# Fitting a helical minibinder to carbon monoxide dehydrogenase subunit G

The target is carbon monoxide dehydrogenase subunit G from Nannocystis, or possibly one domain of it.

Target sequence: MPAFHLRSDWTFLAPPERLWPLIADSPQYPRWWPGFERAEQVDDDGGVVRCRVRGDFGLTLEFVQHVVVREPPRRLEFRADGDLVGRGTWALAVHGGGTRVVMLWEVDLGRAWLRTLSRLPPVKRWMARSHHRVMEQGRRSLAALLGE

Starting binder, 65 residues in two helices: SRAERRIRFLLRLALRYARQAYRVEQRARRDGDDSEATKQKIQDLIKMSRFLLAVARDEWELANQ

Modelled complex:
């Protein structure tokens, strides 16, 4: 089964308690994360967020995030459905007086023509690179917000 | 080089999808077919072509850094 298994590993000087409100509040991502065009909470509980993410060269992916585990300030797990189908995990831990953040995506593409093209090795490689570019934008923006 | 071969492959494939989109559009016009299914097929083929051009551009930029 073709699946993307994508890992990002970030380190910050700030403690987890400062990072958690930024990472766990996905409706606010568009305010600071360049690749997140839209993130709209659609339920009363804050567990369902409709997202639109812009990748490289205008590729836009739309999906719904369903939070399934929320353990402040350490762990957020969610399922995704739409253009991305699968699950994501944010894990925050104390590291050297600051925080280590690990983000894991385990997803398939929900749009048939994208899934078909992603079987081509250069396309799969490009999609992984595009993901990592979006994640690096997020890291840099968080670092800036934290004064780091 | 391998990067040049990949770029050429991606460009040729993008052209194939663009040509297919054009053929489907011309057939739909000839037949008076304005169904949503046909419109979606044309849109998908155009998106596939544009996407492959974007991948090829990224490959070119990386190779010429």
């Amino acid at each position: 089964m073709p699946a993307f298994h994508l890992r990002s590993d970030w380190t910050f000087l700030a403690p987890p308690e400062r990072l958690w409100p930024l990472i766990a509040d996905s409706p606010q991502y568009p305010r600071w994360w360049p690749g997140f065009e839209r993130a709209e909470q659609v339920d009363d509980d804050g567990g369902v967020v409709r997202c639109r993410v812009r990748g490289d060269f205008g590729l836009t992916l739309e999906f719904v995030q369903h939070v399934v585990v929320r353990e402040p300030p350490r762990r957020l797990e969610f399922r995704a459905d739409g253009d991305l189908v699968g699950r994501g995990t944010w894990a925050l831990a104390v590291h050297g007086g600051g925080t280590r953040v690990v983000m894991l995506w385990e997803v398939d593409l929900g749009r048939a023509w994208l899934r078909t093209l992603s079987r081509l090795p250069p396309v799969k490689r490009w999609m992984a690179r595009s993901h990592h570019r979006v994640m690096e934008q997020g890291r840099r923006s968080l670092a800036a917000l934290l004064g780091e | 080089s391998r990067a040049e071969r990949r770029i050429r492959f991606l460009l040729r494939l993008a052209l194939r999808y663009a040509r297919q989109a054009y053929r489907v559009e011309q057939r739909a016009r000839r037949d008076g077919d304005d169904s949503e299914a046909t419109k979606q097929k044309i849109q998908d083929l155009i998106k596939m072509s544009r996407f492959l051009l974007a991948v090829a551009r990224d490959e070119w930029e990386l190779a010429n850094q």

The site is a helical stretch of the target from Trp113 to Arg129, together with Phe57 in a loop. All structures here are predictions, and every outcome comes from scoring their interfaces, without experiment. Each candidate is made from, and compared with, the best design so far, called the template. Changes always refer to binder residues.

## The contact face of both helices

Problem: Binder Leu10 touches target Pro122, Tyr17 and Leu52 touch target Leu117, and Leu62 touches target Arg129. What follows from combining Leu10Ile, Tyr17Phe, Leu52Phe and Leu62Phe?

Solution: The candidate ranks far lower, with no reliable binding pose. All the replacements are hydrophobic, so shape may be at fault, but no single change can be blamed.

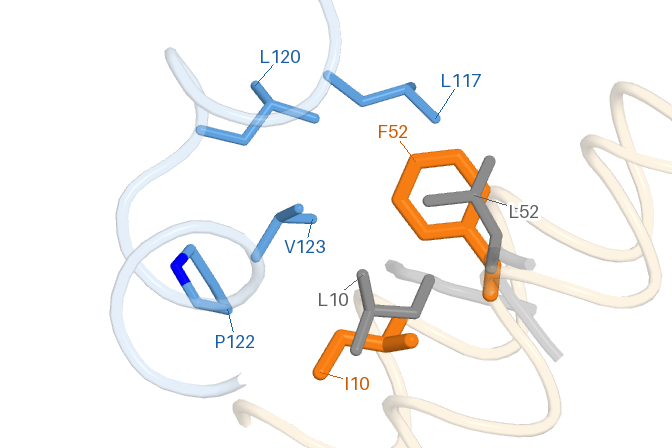
Leu52Phe and Leu10Ile near target Leu117, Leu120, Pro122 and Val123, with old side chains gray, new ones orange and target residues blue. Each close-up shows one of several predicted models, with close polar atoms joined by dashes; only those that persist from model to model count as bonds in the text.

Problem: Binder Glu59 forms salt bridges with target Arg125 and Arg129. What does Glu59Arg do?

Solution: The modelled interface deteriorates. Arg59 sits near both arginines, probably turning attraction into repulsion, and other contacts rearrange.

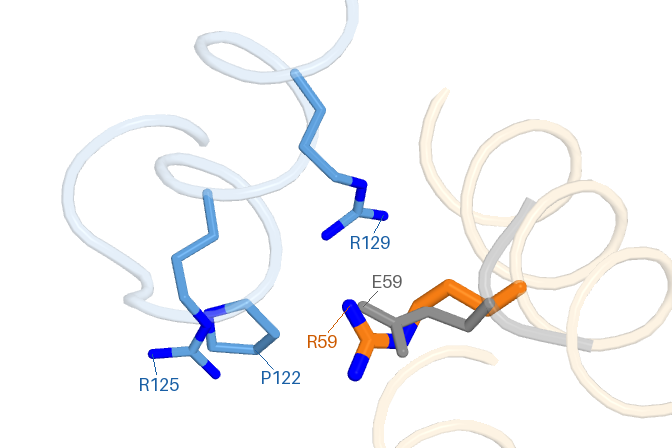
Glu59Arg beside target Pro122, Arg125 and Arg129.

Problem: Binder Tyr17 rests against target Leu117. How does Tyr17His fare?

Solution: It is disfavored by the calculation. His17 makes no consistent target contact, perhaps because its smaller, more polar ring covers leucine poorly.

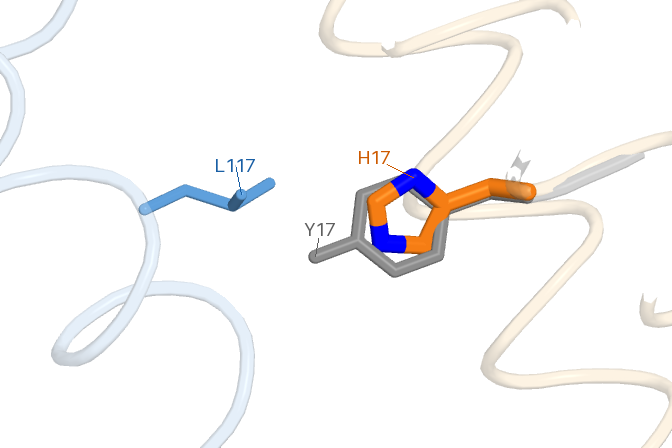
Tyr17His with target Leu117.

Problem: Binder Phe51 lies among target Leu59, Trp113, Leu114, Leu117, Val123, Trp126 and Met127. What happens with Phe51His?

Solution: The change is predicted to be severely damaging, and the binder's placement becomes uncertain. This greasy pocket probably cannot satisfy histidine's hydrogen-bonding nitrogens.

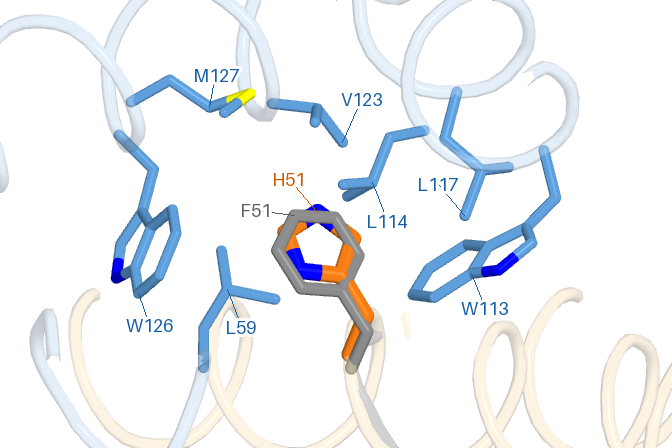
Phe51His overlaid on the template's pose, among target residues including Trp113, Leu117 and Trp126.

Problem: Binder Leu10, Met48 and Arg57 touch the target's Pro122, Trp113/Leu117 and Phe57, respectively, while Leu13 grazes target Leu120. What of Leu10Tyr, Leu13Thr, Met48Phe and Arg57Lys together?

Solution: The calculation strongly disfavors them and yields no dependable pose. The new rings might crowd the interface, though the causes cannot be separated.

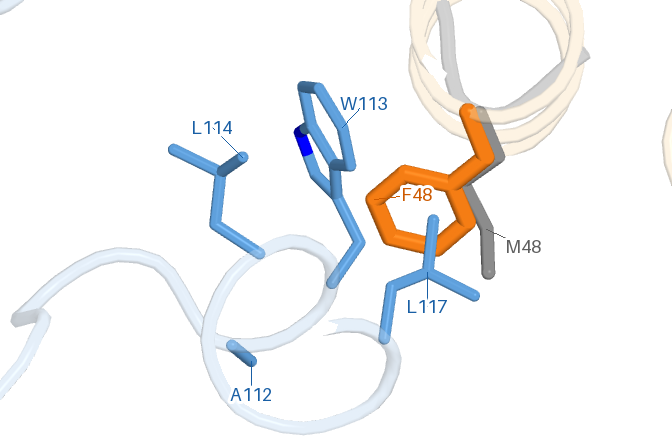
Met48Phe overlaid on the template's pose, near target Trp113, Leu114 and Leu117.

Problem: Binder Leu10 leans on target Pro122. What does Leu10Gln do alone?

Solution: It ranks lower. Gln10 has no stable target contact, suggesting that a polar amide is a poor partner for proline's hydrocarbon ring.

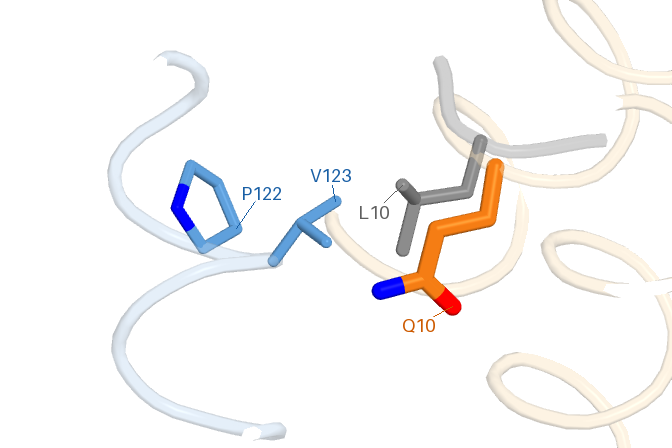
Leu10Gln near target Pro122 and Val123.

Problem: Binder Leu52, Ala54 and Val55 meet the target's Leu117, Phe57 and Trp126, respectively, and Glu61 just brushes target Phe57. How do Leu52Ile, Ala54Ser, Val55Arg and Glu61Phe fare together?

Solution: The modelled interface deteriorates sharply, leaving no trustworthy pose. Arg55, bringing bulk and charge to a nonpolar contact, is a plausible but unproven culprit.

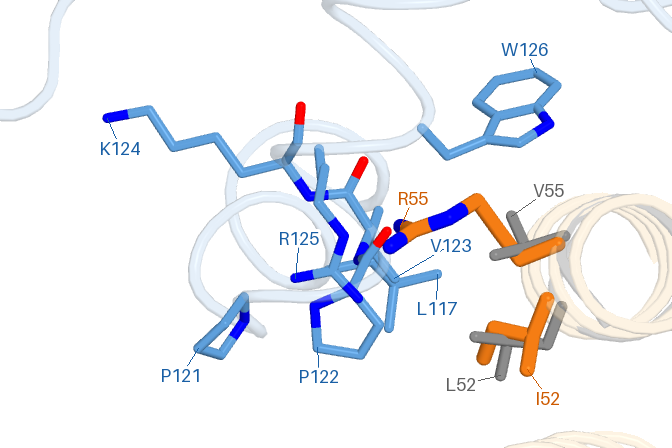
Val55Arg and Leu52Ile overlaid on the template's pose, near target Leu117, Pro122, Arg125 and Trp126.

## The edge at target Leu120

Problem: Binder Phe9 covers target Leu120. What is the effect of Phe9Asp?

Solution: The candidate ranks lower. Asp9 keeps no steady contact, presumably because a short, charged side chain offers leucine little nonpolar surface.

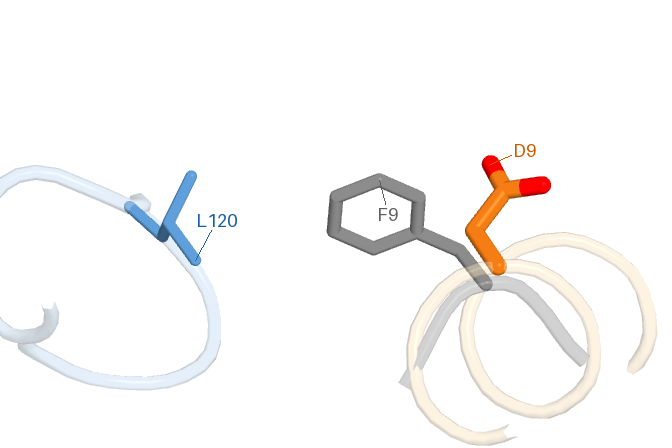
Phe9Asp with target Leu120.

Problem: What about Phe9Gln, which puts an uncharged side chain at that same Leu120 contact?

Solution: It too is disfavored. Gln9 fails to engage the target, and binder Phe51 loses target Leu59. Both results point to lost hydrophobic packing, beyond any effect of charge.

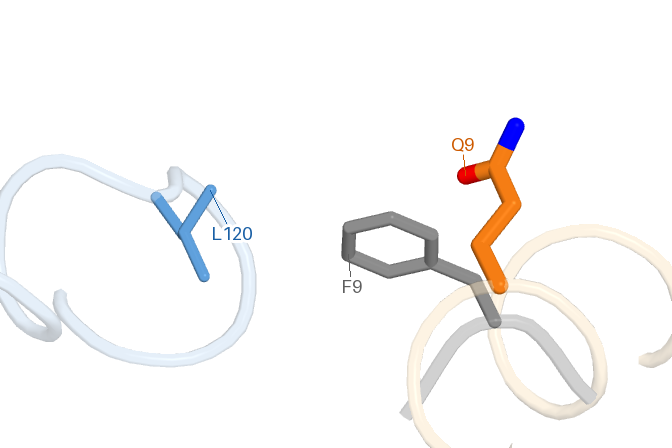
Phe9Gln with target Leu120.

## The second helix and the target's aromatic residues

Problem: Binder Met48 spans target Trp113 and Leu117. How does Met48Val compare?

Solution: It ranks far lower. Val48 reaches only Trp113, which binder Asp44 stops touching, although Val55 gains target Pro122. Valine is probably too short, and its branching near the backbone may also suit the helix poorly.

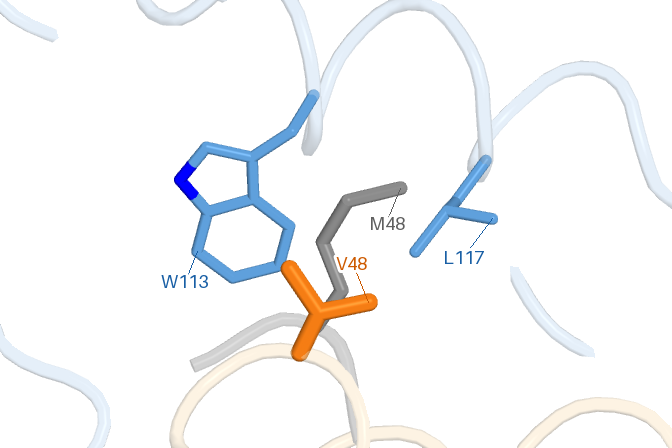
Met48Val beside target Trp113 and Leu117.

Problem: Binder Ala54 touches target Phe57. What does Ala54Ile bring?

Solution: The modelled interface improves, and this candidate becomes the template. Ile54 retains Phe57 and also reaches target Trp126, apparently filling space between the rings.

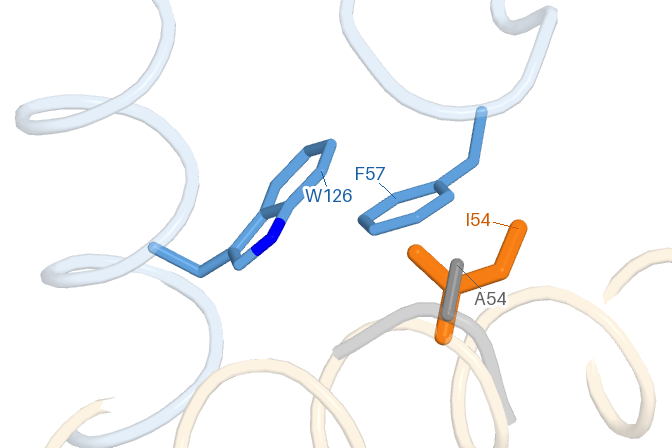
Ala54Ile with target Phe57 and Trp126.

Problem: Binder Phe51 fills the pocket, while Leu52, Ile54 and Leu62 touch the target's Leu117, Phe57/Trp126 and Arg129, respectively. What follows from Phe51Asp, Leu52Gly, Ile54Leu and Leu62Phe?

Solution: The set is predicted to be highly damaging, with no convincing pose. Burying aspartate and putting flexible glycine in a helix are both suspects, though neither is isolated.

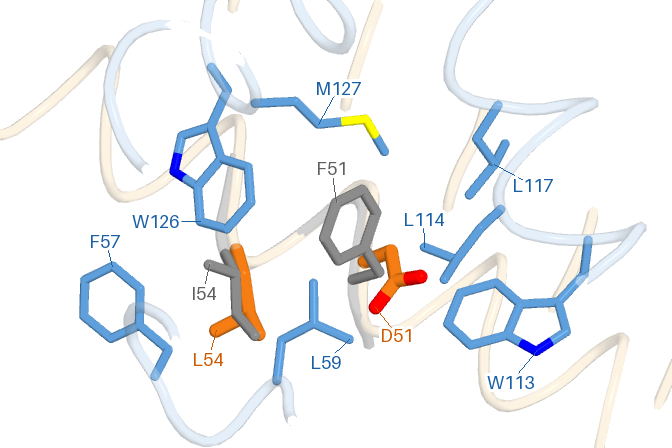
Phe51Asp and Ile54Leu overlaid on the template's pose, near target Phe57, Trp113, Leu117 and Trp126.

Problem: Binder Asp44 lies against target Trp113. What happens with Asp44Lys?

Solution: The candidate ranks far lower and cannot be placed reliably. Asp44 has no salt bridge with the target to lose, so its contacts do not explain so large an effect.

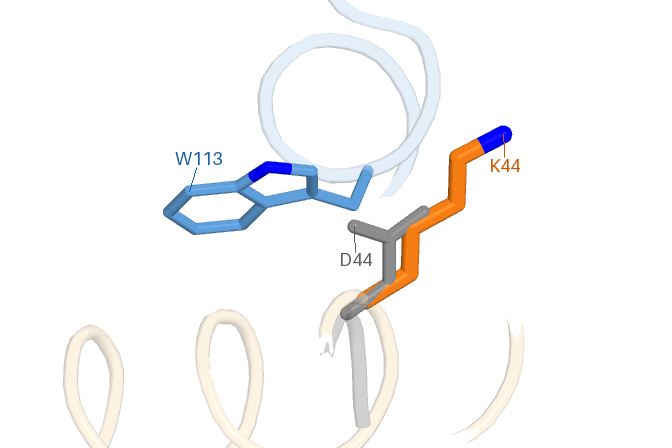
Asp44Lys overlaid on the template's pose, beside target Trp113.

Problem: Binder Phe51 still occupies the pocket around target Trp113, Leu117 and Trp126. How does Phe51Glu fare?

Solution: It is strongly disfavored, and no clear pose emerges. Stripping water from a carboxylate to bury it among nonpolar residues is likely too costly.

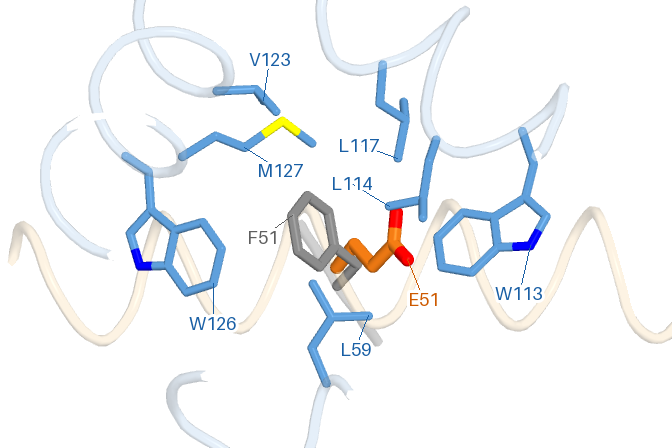
Phe51Glu overlaid on the template's pose, among target residues including Trp113, Leu117 and Trp126.

## The rim and the central pocket

Problem: Binder Leu13 only skims target Leu120. What does Leu13Phe do?

Solution: It is favored by the calculation and joins Ile54 in the template. Phe13 packs against Leu120, probably thanks to its greater reach. Binder Arg6 and Phe9 gain target Pro122 and Asp58 hydrogen-bonds to target Trp126, although some second-helix packing on target Val123 and Trp126 disappears.

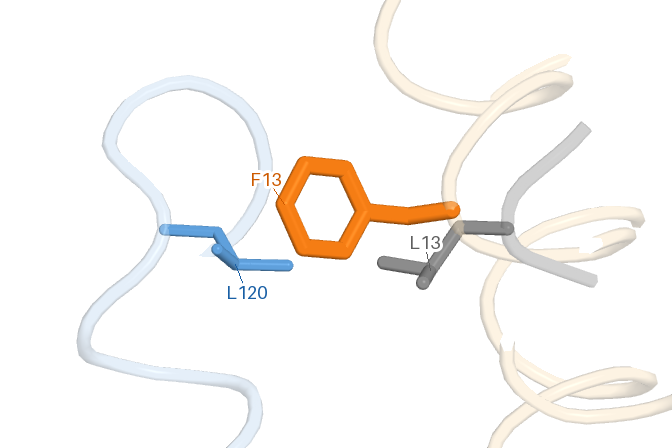
Leu13Phe with target Leu120.

Problem: Binder Met48 now touches target Trp113, Thr116 and Leu117. What is the result of Met48Ala?

Solution: The modelled interface deteriorates. Ala48 keeps only Leu117, and binder Arg6 loses target Pro122. As with valine, a shorter side chain seems unable to span the patch.

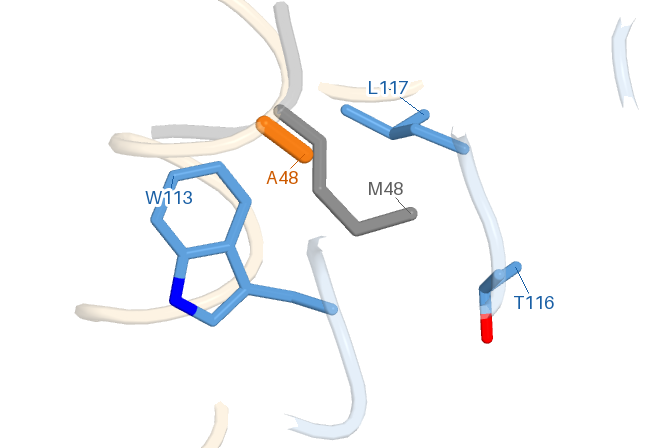
Met48Ala near target Trp113, Thr116 and Leu117.

Problem: Binder Phe13 touches target Leu120, Lys47 touches target Trp113, and Phe51 fills the pocket. Binder Asp58 contacts target Phe57 and Trp126 and forms salt bridges with target Arg129 and Arg133. What follows from Phe13Leu, Lys47Ser, Phe51Leu and Asp58Ser?

Solution: The combination is predicted to be advantageous and is carried forward. Leu13 again only grazes Leu120, Ser47 keeps Trp113, and Ser58 hydrogen-bonds to Arg129. Leu51 touches just Trp113, Leu117 and Trp126.

Binder Ile54 regains target Trp126 and Val55 meets target Pro122 and Val123, while Arg6, Phe9 and Tyr17 each lose a contact. Smaller side chains may let the second helix settle better, but no one change can take the credit.

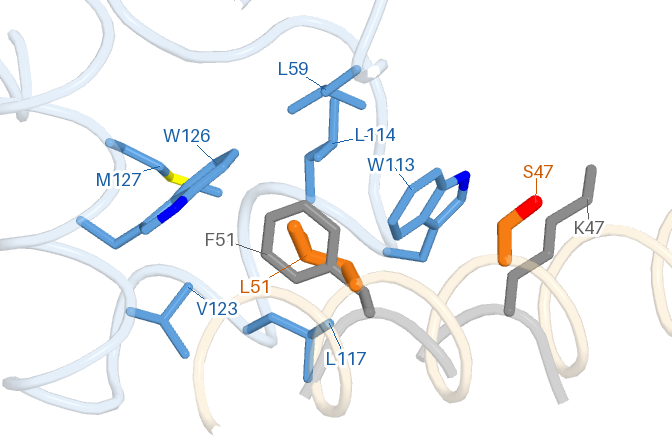
Phe51Leu and Lys47Ser near target residues including Trp113, Leu117 and Trp126.

## The whole interface

The best design carries Lys47Ser, Phe51Leu, Ala54Ile and Asp58Ser, with position 13 back to leucine. It ranks far higher than the start, and its interface is predicted with confidence.

Final sequence: SRAERRIRFLLRLALRYARQAYRVEQRARRDGDDSEATKQKIQDLISMSRLLLIVARSEWELANQ

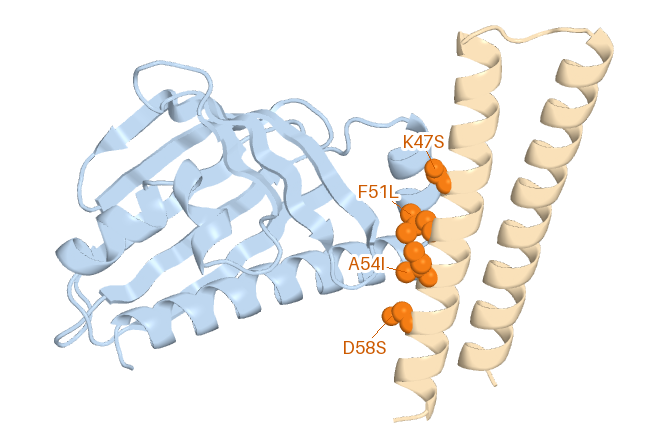
The final complex, with the target pale blue, the binder pale orange and side chains that differ from the start as orange spheres.

The predictions favor a hydrophobic strip along the binder's second helix. Position 51 needs a nonpolar side chain against target Trp113, Leu117 and Trp126, though it need not be aromatic. Long, flexible methionine suits position 48, and isoleucine at 54 links target Phe57 and Trp126. Binder Leu52 and Val55 complete the strip, although neither is tested alone.

On the first helix, the calculation prefers hydrophobic residues at 9 and 10, facing target Leu120 and Pro122. Phenylalanine at 13 helps in one template but is not essential. At the polar end, binder Glu59 complements target Arg129, and serine at 58 can hydrogen-bond to that same arginine.

The changes to avoid, by these predictions, are polar or charged residues at 9, 10 and 51, short side chains at 48, histidine at 17, lysine at 44, and a positive charge at 59 facing the target's arginines.